Minibinder variants against a DarT domain-containing protein

The target was a DarT domain-containing protein from Alphaproteobacteria.

Target sequence: MARHWLVFRLPAGAVVGLSAAFIDAHIQRWVGNLDSRFFPHRRLWPDLLFHHAPLENAVRIINSGQLLSRNASNGLRGRDVAAGGVIDNRDRAHNFVRLYFRPRTPTQFNIEGIRRPADCRYENGHAPVLVMFVLDARSILSMPNVRFSNINMQLNAARDGDDEAFFNELDFAKIYHEGAYTDASIKDHRCAEVLCPSPLPLAQHLRGIICRSEAERETLAYQAGVAIAPYRDRVFASDDLKVFDKNFPFANRVSASNEGVSFTLNPRYDGQNIQVQVRITRPDGQVVFEITYPDMPALTNTGGSWITRTPLADGSYIVSLTIDGHLAYQAAHYVGEVLF

Starting binder sequence: SAEELAQVLSDIDGQRAFKRFARRKGIRFKLNYSRTALAERIFLDAEDRRGRRIVLRYDYESDDDDGSGNDRFDFELSGDEAFLEDLLDDFAND

Computed backbone of the complex, before any changes:
């Protein structure tokens, strides 16, 4: 039987994206459906797409100005399978930049924060500092060759498609669900993905970069160096989108003065004590001061700051904190302000 | 709903906000929370000055690393559902 659709054979890799009208209708529908007394932040999600990355990867993304697929990052093409072969969904997904429709997916839940070994799903499986890239849904969903998955592409049951009919099959009530799991499938739907061609440039699509705290915003900017400059006004420490679980320790605020280093910390979910190391160096790497607090509470009795008291001459310093042996903070400080 | 309360309590800032609110309103409570990469547990027992009481239990366990496993969960609310709704409305407006 001749295939009468052969006249519509498209060039390789060219598929028209979703129409602007379709995307607008989807966004308006879910903004309206997500109004609630405790979870109104979800009304902001349909307009956005989300990519979480460990600090080191976030710095690479900022330096390059783009997101890469796993295979492009490794210099590998995705695997093609001849007719009659089996293509693993995981292998196909590695050819795409992978984005989520919501923050706080199960994949993020499993890795966010500084974790004890007992808190890790696998050995050293955590991101002590996690960064959220927030992208524009309208501009991405309208791109050619974008695909969508109904659940996490690592699952054998995952399906993906590229048209409006398939997009309408996505269960956005489960994807945008907040609250305790009441249905076993909700976990998998929260991991529904948008699969973008690699590379995905930040310049056209980035809406913001979100950190858990001002301290983590400073750490990202310090480690990215001059490359942060195009994005500096769009790096936020904000809870408006509720992008982080915040159940594990992190540095909240850090300052330096002639008296030493003051800091505040976020506690672990169980309130147990943590190990904190404070290190102060000159820009050339000379250690000026270092102390380890092997077993301290994250919070003070009064809600104020901890202070590591050490006289600091006027000048430039690099302040670093570790929590439980993991980097929690690193940024440049100038000491030279005169008190009123 | 009970699902809303469980979500608020799954977050450290939510737990602190709830504790402050409950103390201010004279609500007696016991709140236990724990989690690992594979499990989350919430227990709340709360009673207002009128003797209206709720007990919330949520237990979640994941048993897979490859996305093909059998997650287990148990979610129970017992007690005065009118109290729950009054509590949630008051807390949301706090």
């Amino acid at each position: 039987m001749a295939r009468h659709w052969l006249v519509f054979r498209l060039p390789a890799g060219a598929v028209v994206g979703l129409s602007a009208a379709f995307i607008d209708a989807h966004i308006q529908r879910w903004v309206g459906n997500l109004d609630s007394r405790f979870f109104p932040h979800r009304r902001l999600w349909p307009d956005l797409l989300f990519h979480h990355a460990p600090l080191e990867n976030a710095v690479r993304i900022i330096n390059s100005g783009q997101l890469l697929s796993r295979n492009a990052s490794n210099g590998l093409r995705g695997r093609d399978v001849a007719a009659g072969g089996v293509i693993d969904n995981r292998d196909r997904a590695h050819n795409f930049v992978r984005l989520y429709f919501r923050p706080r997916t199960p994949t993020q839940f499993n890795i966010e924060g500084i974790r004890r070994p007992a808190d890790c799903r696998y050995e050293n499986g955590h991101a002590p500092v996690l960064v959220m890239f927030v992208l524009d849904a309208r501009s991405i969903l309208s791109m050619p060759n974008v695909r969508f998955s109904n659940i996490n592409m690592q699952l054998n049951a995952a399906r993906d498609g590229d048209d409006e009919a398939f997009f309408n099959e996505l269960d956005f009530a489960k994807i945008y669900h907040e609250g305790a799991y009441t249905d076993a499938s909700i976990k998998d739907h929260r991991c529904a993905e948008v699969l973008c061609p690699s590379p995905l440039p930040l310049a056209q699509h980035l809406r913001g970069i979100i950190c858990r705290s001002e301290a983590e915003r400073e750490t990202l900017a310090y480690q990215a160096g001059v490359a942060i400059a195009p994005y500096r006004d769009r790096v936020f420490a904000s809870d408006d989108l509720k992008v982080f679980d915040k159940n594990f320790p992190f540095a909240n605020r850090v300052s330096a003065s002639n008296e030493g280093v003051s800091f505040t910390l976020n506690p672990r979910y169980d309130g147990q004590n943590i190990q904190v190391q404070v290190r102060i160096t000159r820009p050339d790497g000379q250690v000026v001061f270092e102390i380890t607090y092997p077993d301290m509470p994250a919070l003070t009795n009064t809600g104020g700051s901890w202070i590591t008291r050490t006289p600091l001459a006027d000048g430039s310093y690099i302040v670093s904190l570790t929590i439980d042996g993991h980097l929690a903070y690193q940024a440049a400080h100038y000491v030279g302000e005169v008190l009123f | 709903s009970a699902e809303e309360l469980a979500q608020v309590l799954s977050d450290i800032d939510g737990q602190r906000a709830f504790k402050r609110f409950a103390r201010r309103k004279g609500i007696r409570f016991k709140l236990n929370y724990s989690r690992t990469a594979l499990a989350e547990r919430i227990f709340l027992d709360a009673e207002d000055r009128r003797g209206r009481r709720i007990v919330l239990r949520y237990d979640y366990e994941s048993d897979d690393d490859d996305g093909s496993g059998n997650d287990r969960f148990d979610f129970e609310l017992s007690g005065d559902e009118a109290f729950l709704e009054d509590l949630l409305d008051d807390f949301a407006n706090d």

All structures and outcomes here were computed by prediction, and none was measured.

The first mutant carried p.Ile12Val in binder helix 2, where isoleucine lay against target Asn247 and Tyr269. The substitution seemed to leave predicted affinity about where it was, so the starting design remained the incumbent. The shorter valine kept Asn247 but lost Tyr269, suggesting that this contact was dispensable.

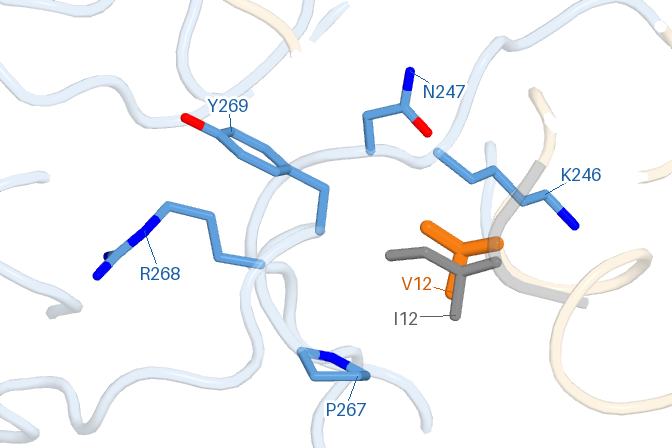
Binder p.Ile12Val near target Asn247 and Tyr269, with the old side chain gray, the new one orange and target residues blue. The close-ups each come from a single predicted structure, whose polar contacts are dashed; a bond that most other predictions lack is treated as absent in the text.

In helix 1, p.Gln7Tyr replaced a glutamine that touched target Phe39 and Gly179 and hydrogen-bonded to the latter's backbone. It looked binding-neutral in the prediction and was not kept. Tyrosine lost the hydrogen bond but touched both residues and target Glu178, so its broader surface may have compensated.

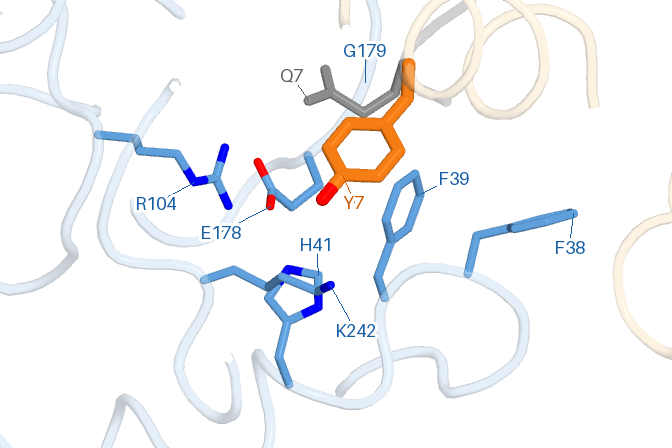
Binder p.Gln7Tyr with target Phe39, Glu178 and Gly179.

Also in helix 1, p.Glu4Tyr removed a glutamate that formed a salt bridge with target Arg37 and lay along Phe38 and Phe39. Predicted affinity held steady, and the incumbent stayed. Tyrosine only grazed Phe38, but the binder shifted, and new hydrogen bonds from its Gln7 and Ser10 to the target backbone at Glu178 and Ala180 may have offset the loss.

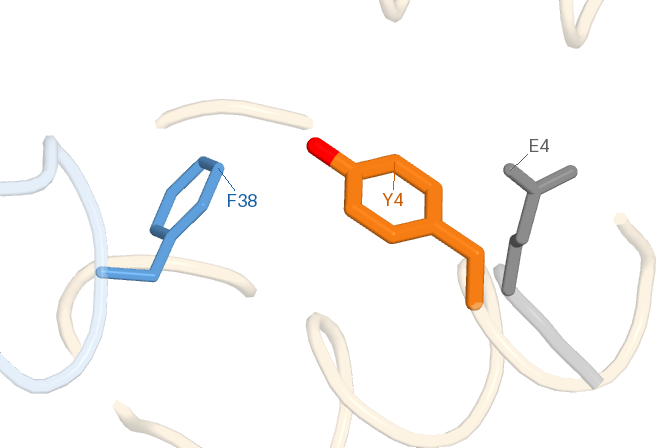
Binder p.Glu4Tyr beside target Phe38, with the old binder laid onto the new pose.

In strand 4, p.Asp71Tyr replaced the salt-bridge partner of target Lys187. Modelled affinity stayed about the same, and aspartate was retained. The tyrosine rested against target Ala184 and Lys187, apparently trading the charge pair for surface contact of similar value.

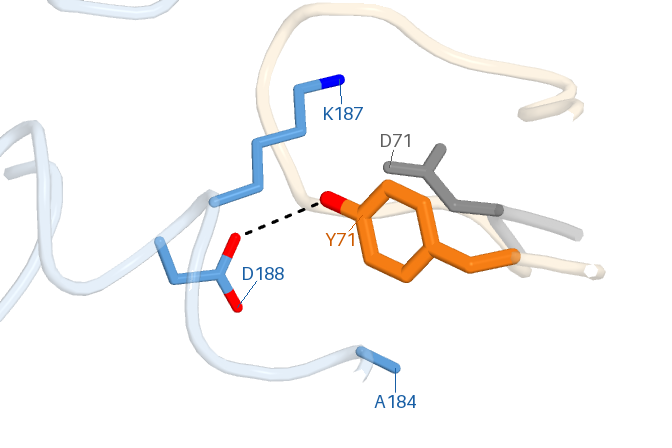
Binder p.Asp71Tyr with target Ala184, Lys187 and Asp188.

The next mutant combined p.Gln7Glu and p.Ile12Val, changing the glutamine beside target Phe39 and Gly179 and the isoleucine beside target Asn247 and Tyr269. This sequence was predicted to bind more loosely and was dropped. It could not be placed reliably on the target. Since the valine alone had been neutral, suspicion fell on glutamate, whose charge might be unwelcome near target Glu178, although it was not tested separately.

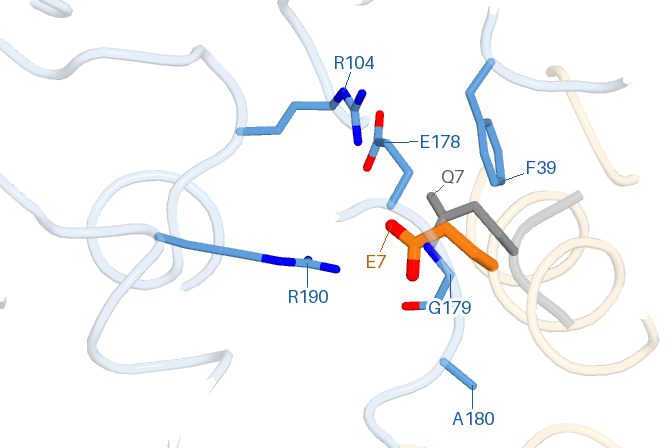
Binder p.Gln7Glu with target Phe39, Glu178 and Gly179.

In strand 1, p.Arg35Phe came with p.Thr36Met. The arginine had touched target Phe109, Asn247 and Tyr269 near the like-charged Arg115, while the threonine brushed target Phe109 and Asp119. The pair was neutral for predicted binding and was set aside. Phenylalanine kept a backbone hydrogen bond to Tyr269 and exchanged Asn247 for target Phe248, while methionine only grazed Asp119. Aromatic contact and relief of the repulsion apparently brought no net gain in this combination.

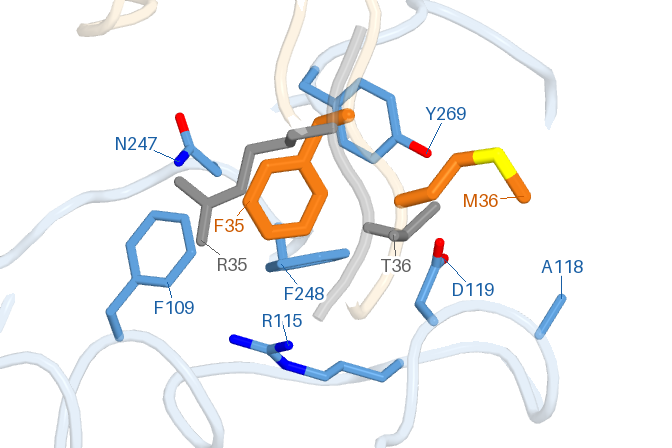
Binder p.Arg35Phe and p.Thr36Met with target Phe109, Asp119, Phe248 and Tyr269.

In helix 2, p.Asp13Glu lengthened an acidic side chain that sat close to target Asp239. It appeared to leave predicted affinity higher, and this mutant became the incumbent. The extra methylene may have carried the charge away from Asp239 and toward target Lys242 and Lys246, both now lightly touched. Binder Gln7 also moved its hydrogen bond to target His177.

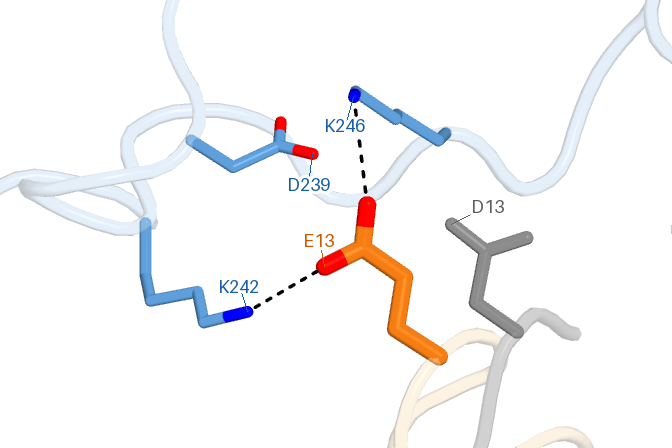
Binder p.Asp13Glu with target Asp239, Lys242 and Lys246.

Next, p.Gln7Val was paired with p.Arg35Ile. The glutamine had touched target Phe39 and Gly179 and bonded to His177, and the arginine had leaned on target Phe109. The pair hurt predicted binding badly and was rejected. No dependable binding arrangement emerged. Valine has no hydrogen-bonding side chain and suits helices poorly, but this mutant alone could not assign the blame.

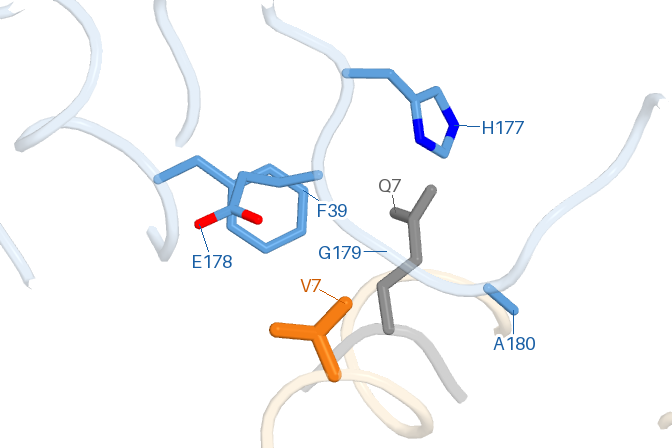
Binder p.Gln7Val with target Phe39, His177 and Gly179.

Near the start of helix 1, p.Glu3Leu replaced a glutamate in faint contact with target Thr182. Computed affinity improved, and the substitution joined p.Asp13Glu in the incumbent. Leucine itself only skimmed target Ala180 and Thr182, so the benefit may have been indirect: binder Glu4 gained contact with target Arg37, and binder Gln7 with target Ala180.

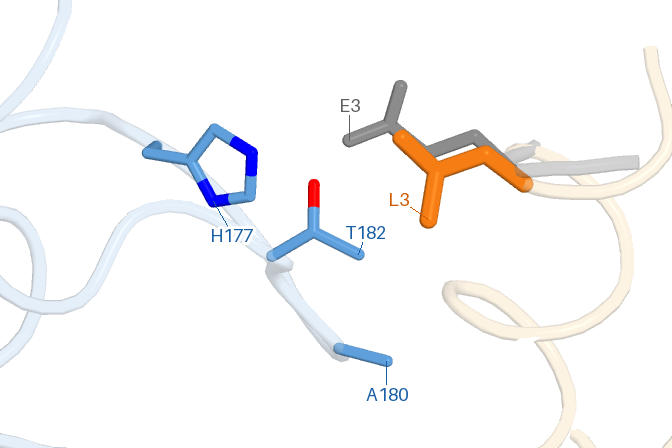
Binder p.Glu3Leu with target His177, Ala180 and Thr182.

Back in strand 4, p.Asp71Leu removed the aspartate that now touched target Ala184 as well as pairing with Lys187. Predicted affinity fell sharply, and the incumbent stood. Leucine kept only Ala184, and binder Tyr60 also lost its hydrogen bond to Lys187. A wholly nonpolar side chain probably suited the surroundings of this lysine poorly, whereas the tolerated tyrosine had at least offered a hydroxyl.

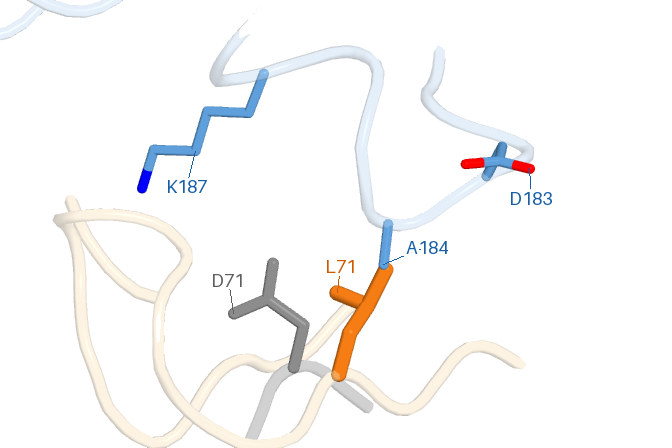
Binder p.Asp71Leu with target Asp183, Ala184 and Lys187.

The substitution p.Arg35Ile was then made alone, replacing the arginine against target Phe109. The sequence was predicted to bind about as tightly as the incumbent and was not adopted. Isoleucine nestled among target Phe109, Asn247, Phe248 and Tyr269, a largely aromatic patch that seemed to accept hydrophobic residues without rewarding them. This pointed to p.Gln7Val as the likelier cause of the earlier loss, though the background had since changed.

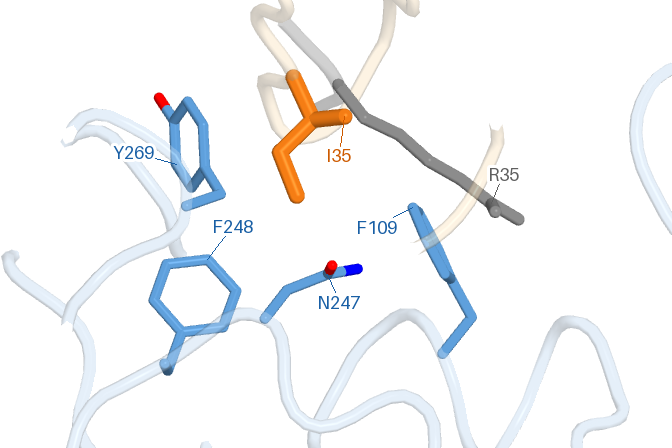
Binder p.Arg35Ile with target Phe109, Asn247, Phe248 and Tyr269.

In helix 2, p.Arg16Leu replaced an arginine that lightly touched target Asn266 and Pro267. It was a loser for predicted binding, and arginine stayed. Leucine made no consistent target contact, and the hydrogen bond from binder Tyr60 to target Lys187 disappeared. Arginine's reach and polar tip may have mattered more than its faint contacts suggested.

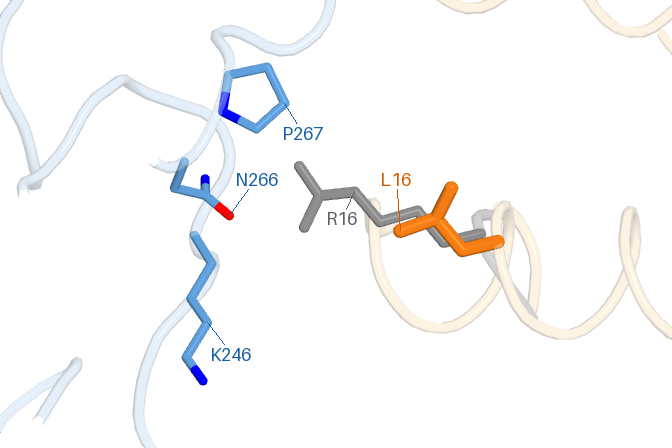
Binder p.Arg16Leu with target Lys246, Asn266 and Pro267.

With p.Asp71Gln, a neutral amide replaced the aspartate beside target Ala184 and Lys187. This seemed to leave predicted affinity higher, and it was carried forward. Glutamine gave up the salt bridge but hydrogen-bonded to the Ala184 backbone, while binder Arg35 gained a salt bridge with target Asp245. Taken with tyrosine and leucine, the result suggested that this position needed a polar group more than a charge.

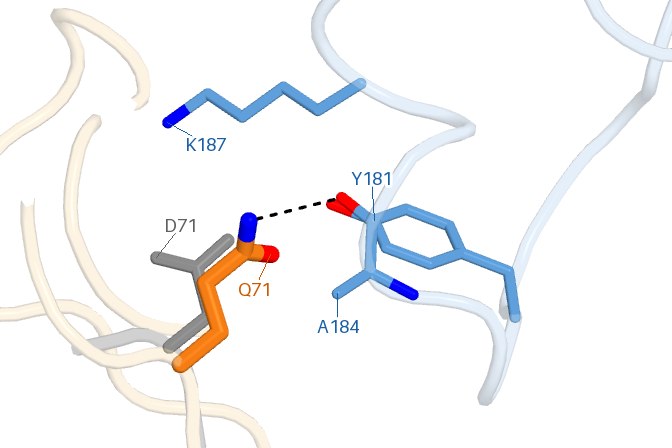
Binder p.Asp71Gln with target Tyr181, Ala184 and Lys187.

In helix 2, p.Ile12Val was combined with p.Gly14Asn. The isoleucine had touched target Asn247 and Tyr269, and the glycine had no stable contact. The pair helped predicted binding, and both were kept. Valine settled against target Lys246 and Asn247, asparagine brushed target Phe39, and binder Glu13 and Arg16 rested against target Lys246 and Pro267, respectively. The helix may have seated better, but neither substitution could take sole credit, since valine had been neutral in the starting design and asparagine was never tried alone.

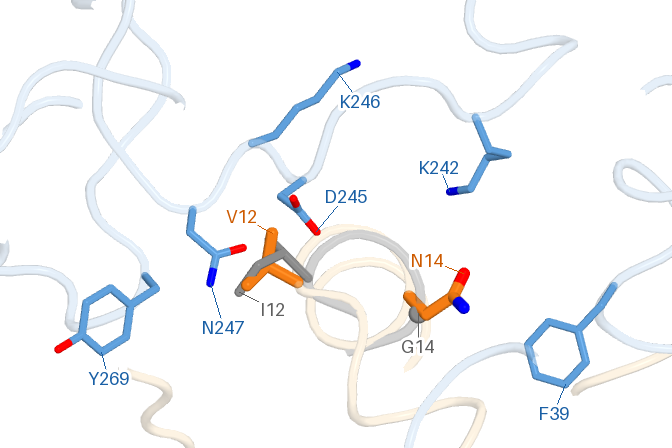
Binder p.Ile12Val and p.Gly14Asn with target Phe39, Lys246, Asn247 and Tyr269.

That mutant was the best of the series and ranked far above the start in predicted binding, with a confidently modelled interface. It carried p.Glu3Leu, p.Ile12Val, p.Asp13Glu, p.Gly14Asn and p.Asp71Gln.

Final binder sequence: SALELAQVLSDVENQRAFKRFARRKGIRFKLNYSRTALAERIFLDAEDRRGRRIVLRYDYESDDDDGSGNQRFDFELSGDEAFLEDLLDDFAND

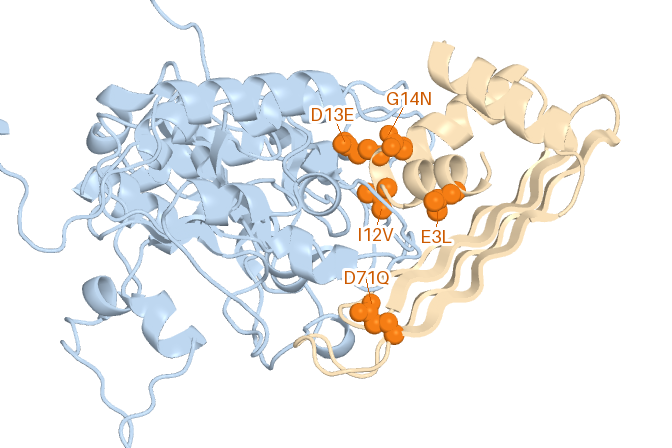
The final complex, with the target pale blue, the binder pale orange and side chains that differ from the start as orange spheres.

Overall, the predictions favored a binder that covered target Phe38 with nonpolar side chains (Val8, Leu88, Phe91 and Ala92) and met target Arg37 with acids (Glu4 and Asp89). Its aromatic Tyr58, Tyr60, Phe73 and Phe75 lined the target loop from Ala180 to Ala184. Of these binder positions only Glu4 was varied, so the roles of the others rested on modelled contacts alone.

Around that core, the predictions favored leucine at binder position 3, glutamate at 13 to reach target Lys242 and Lys246, valine at 12 together with asparagine at 14, arginine at 16, and a hydrogen-bonding glutamine at 71. Position 7 accepted glutamine or tyrosine, both uncharged with polar tips, and position 35 tolerated arginine or a hydrophobic residue. The choices to avoid were leucine at 16 or 71 and, less certainly, glutamate or valine at 7.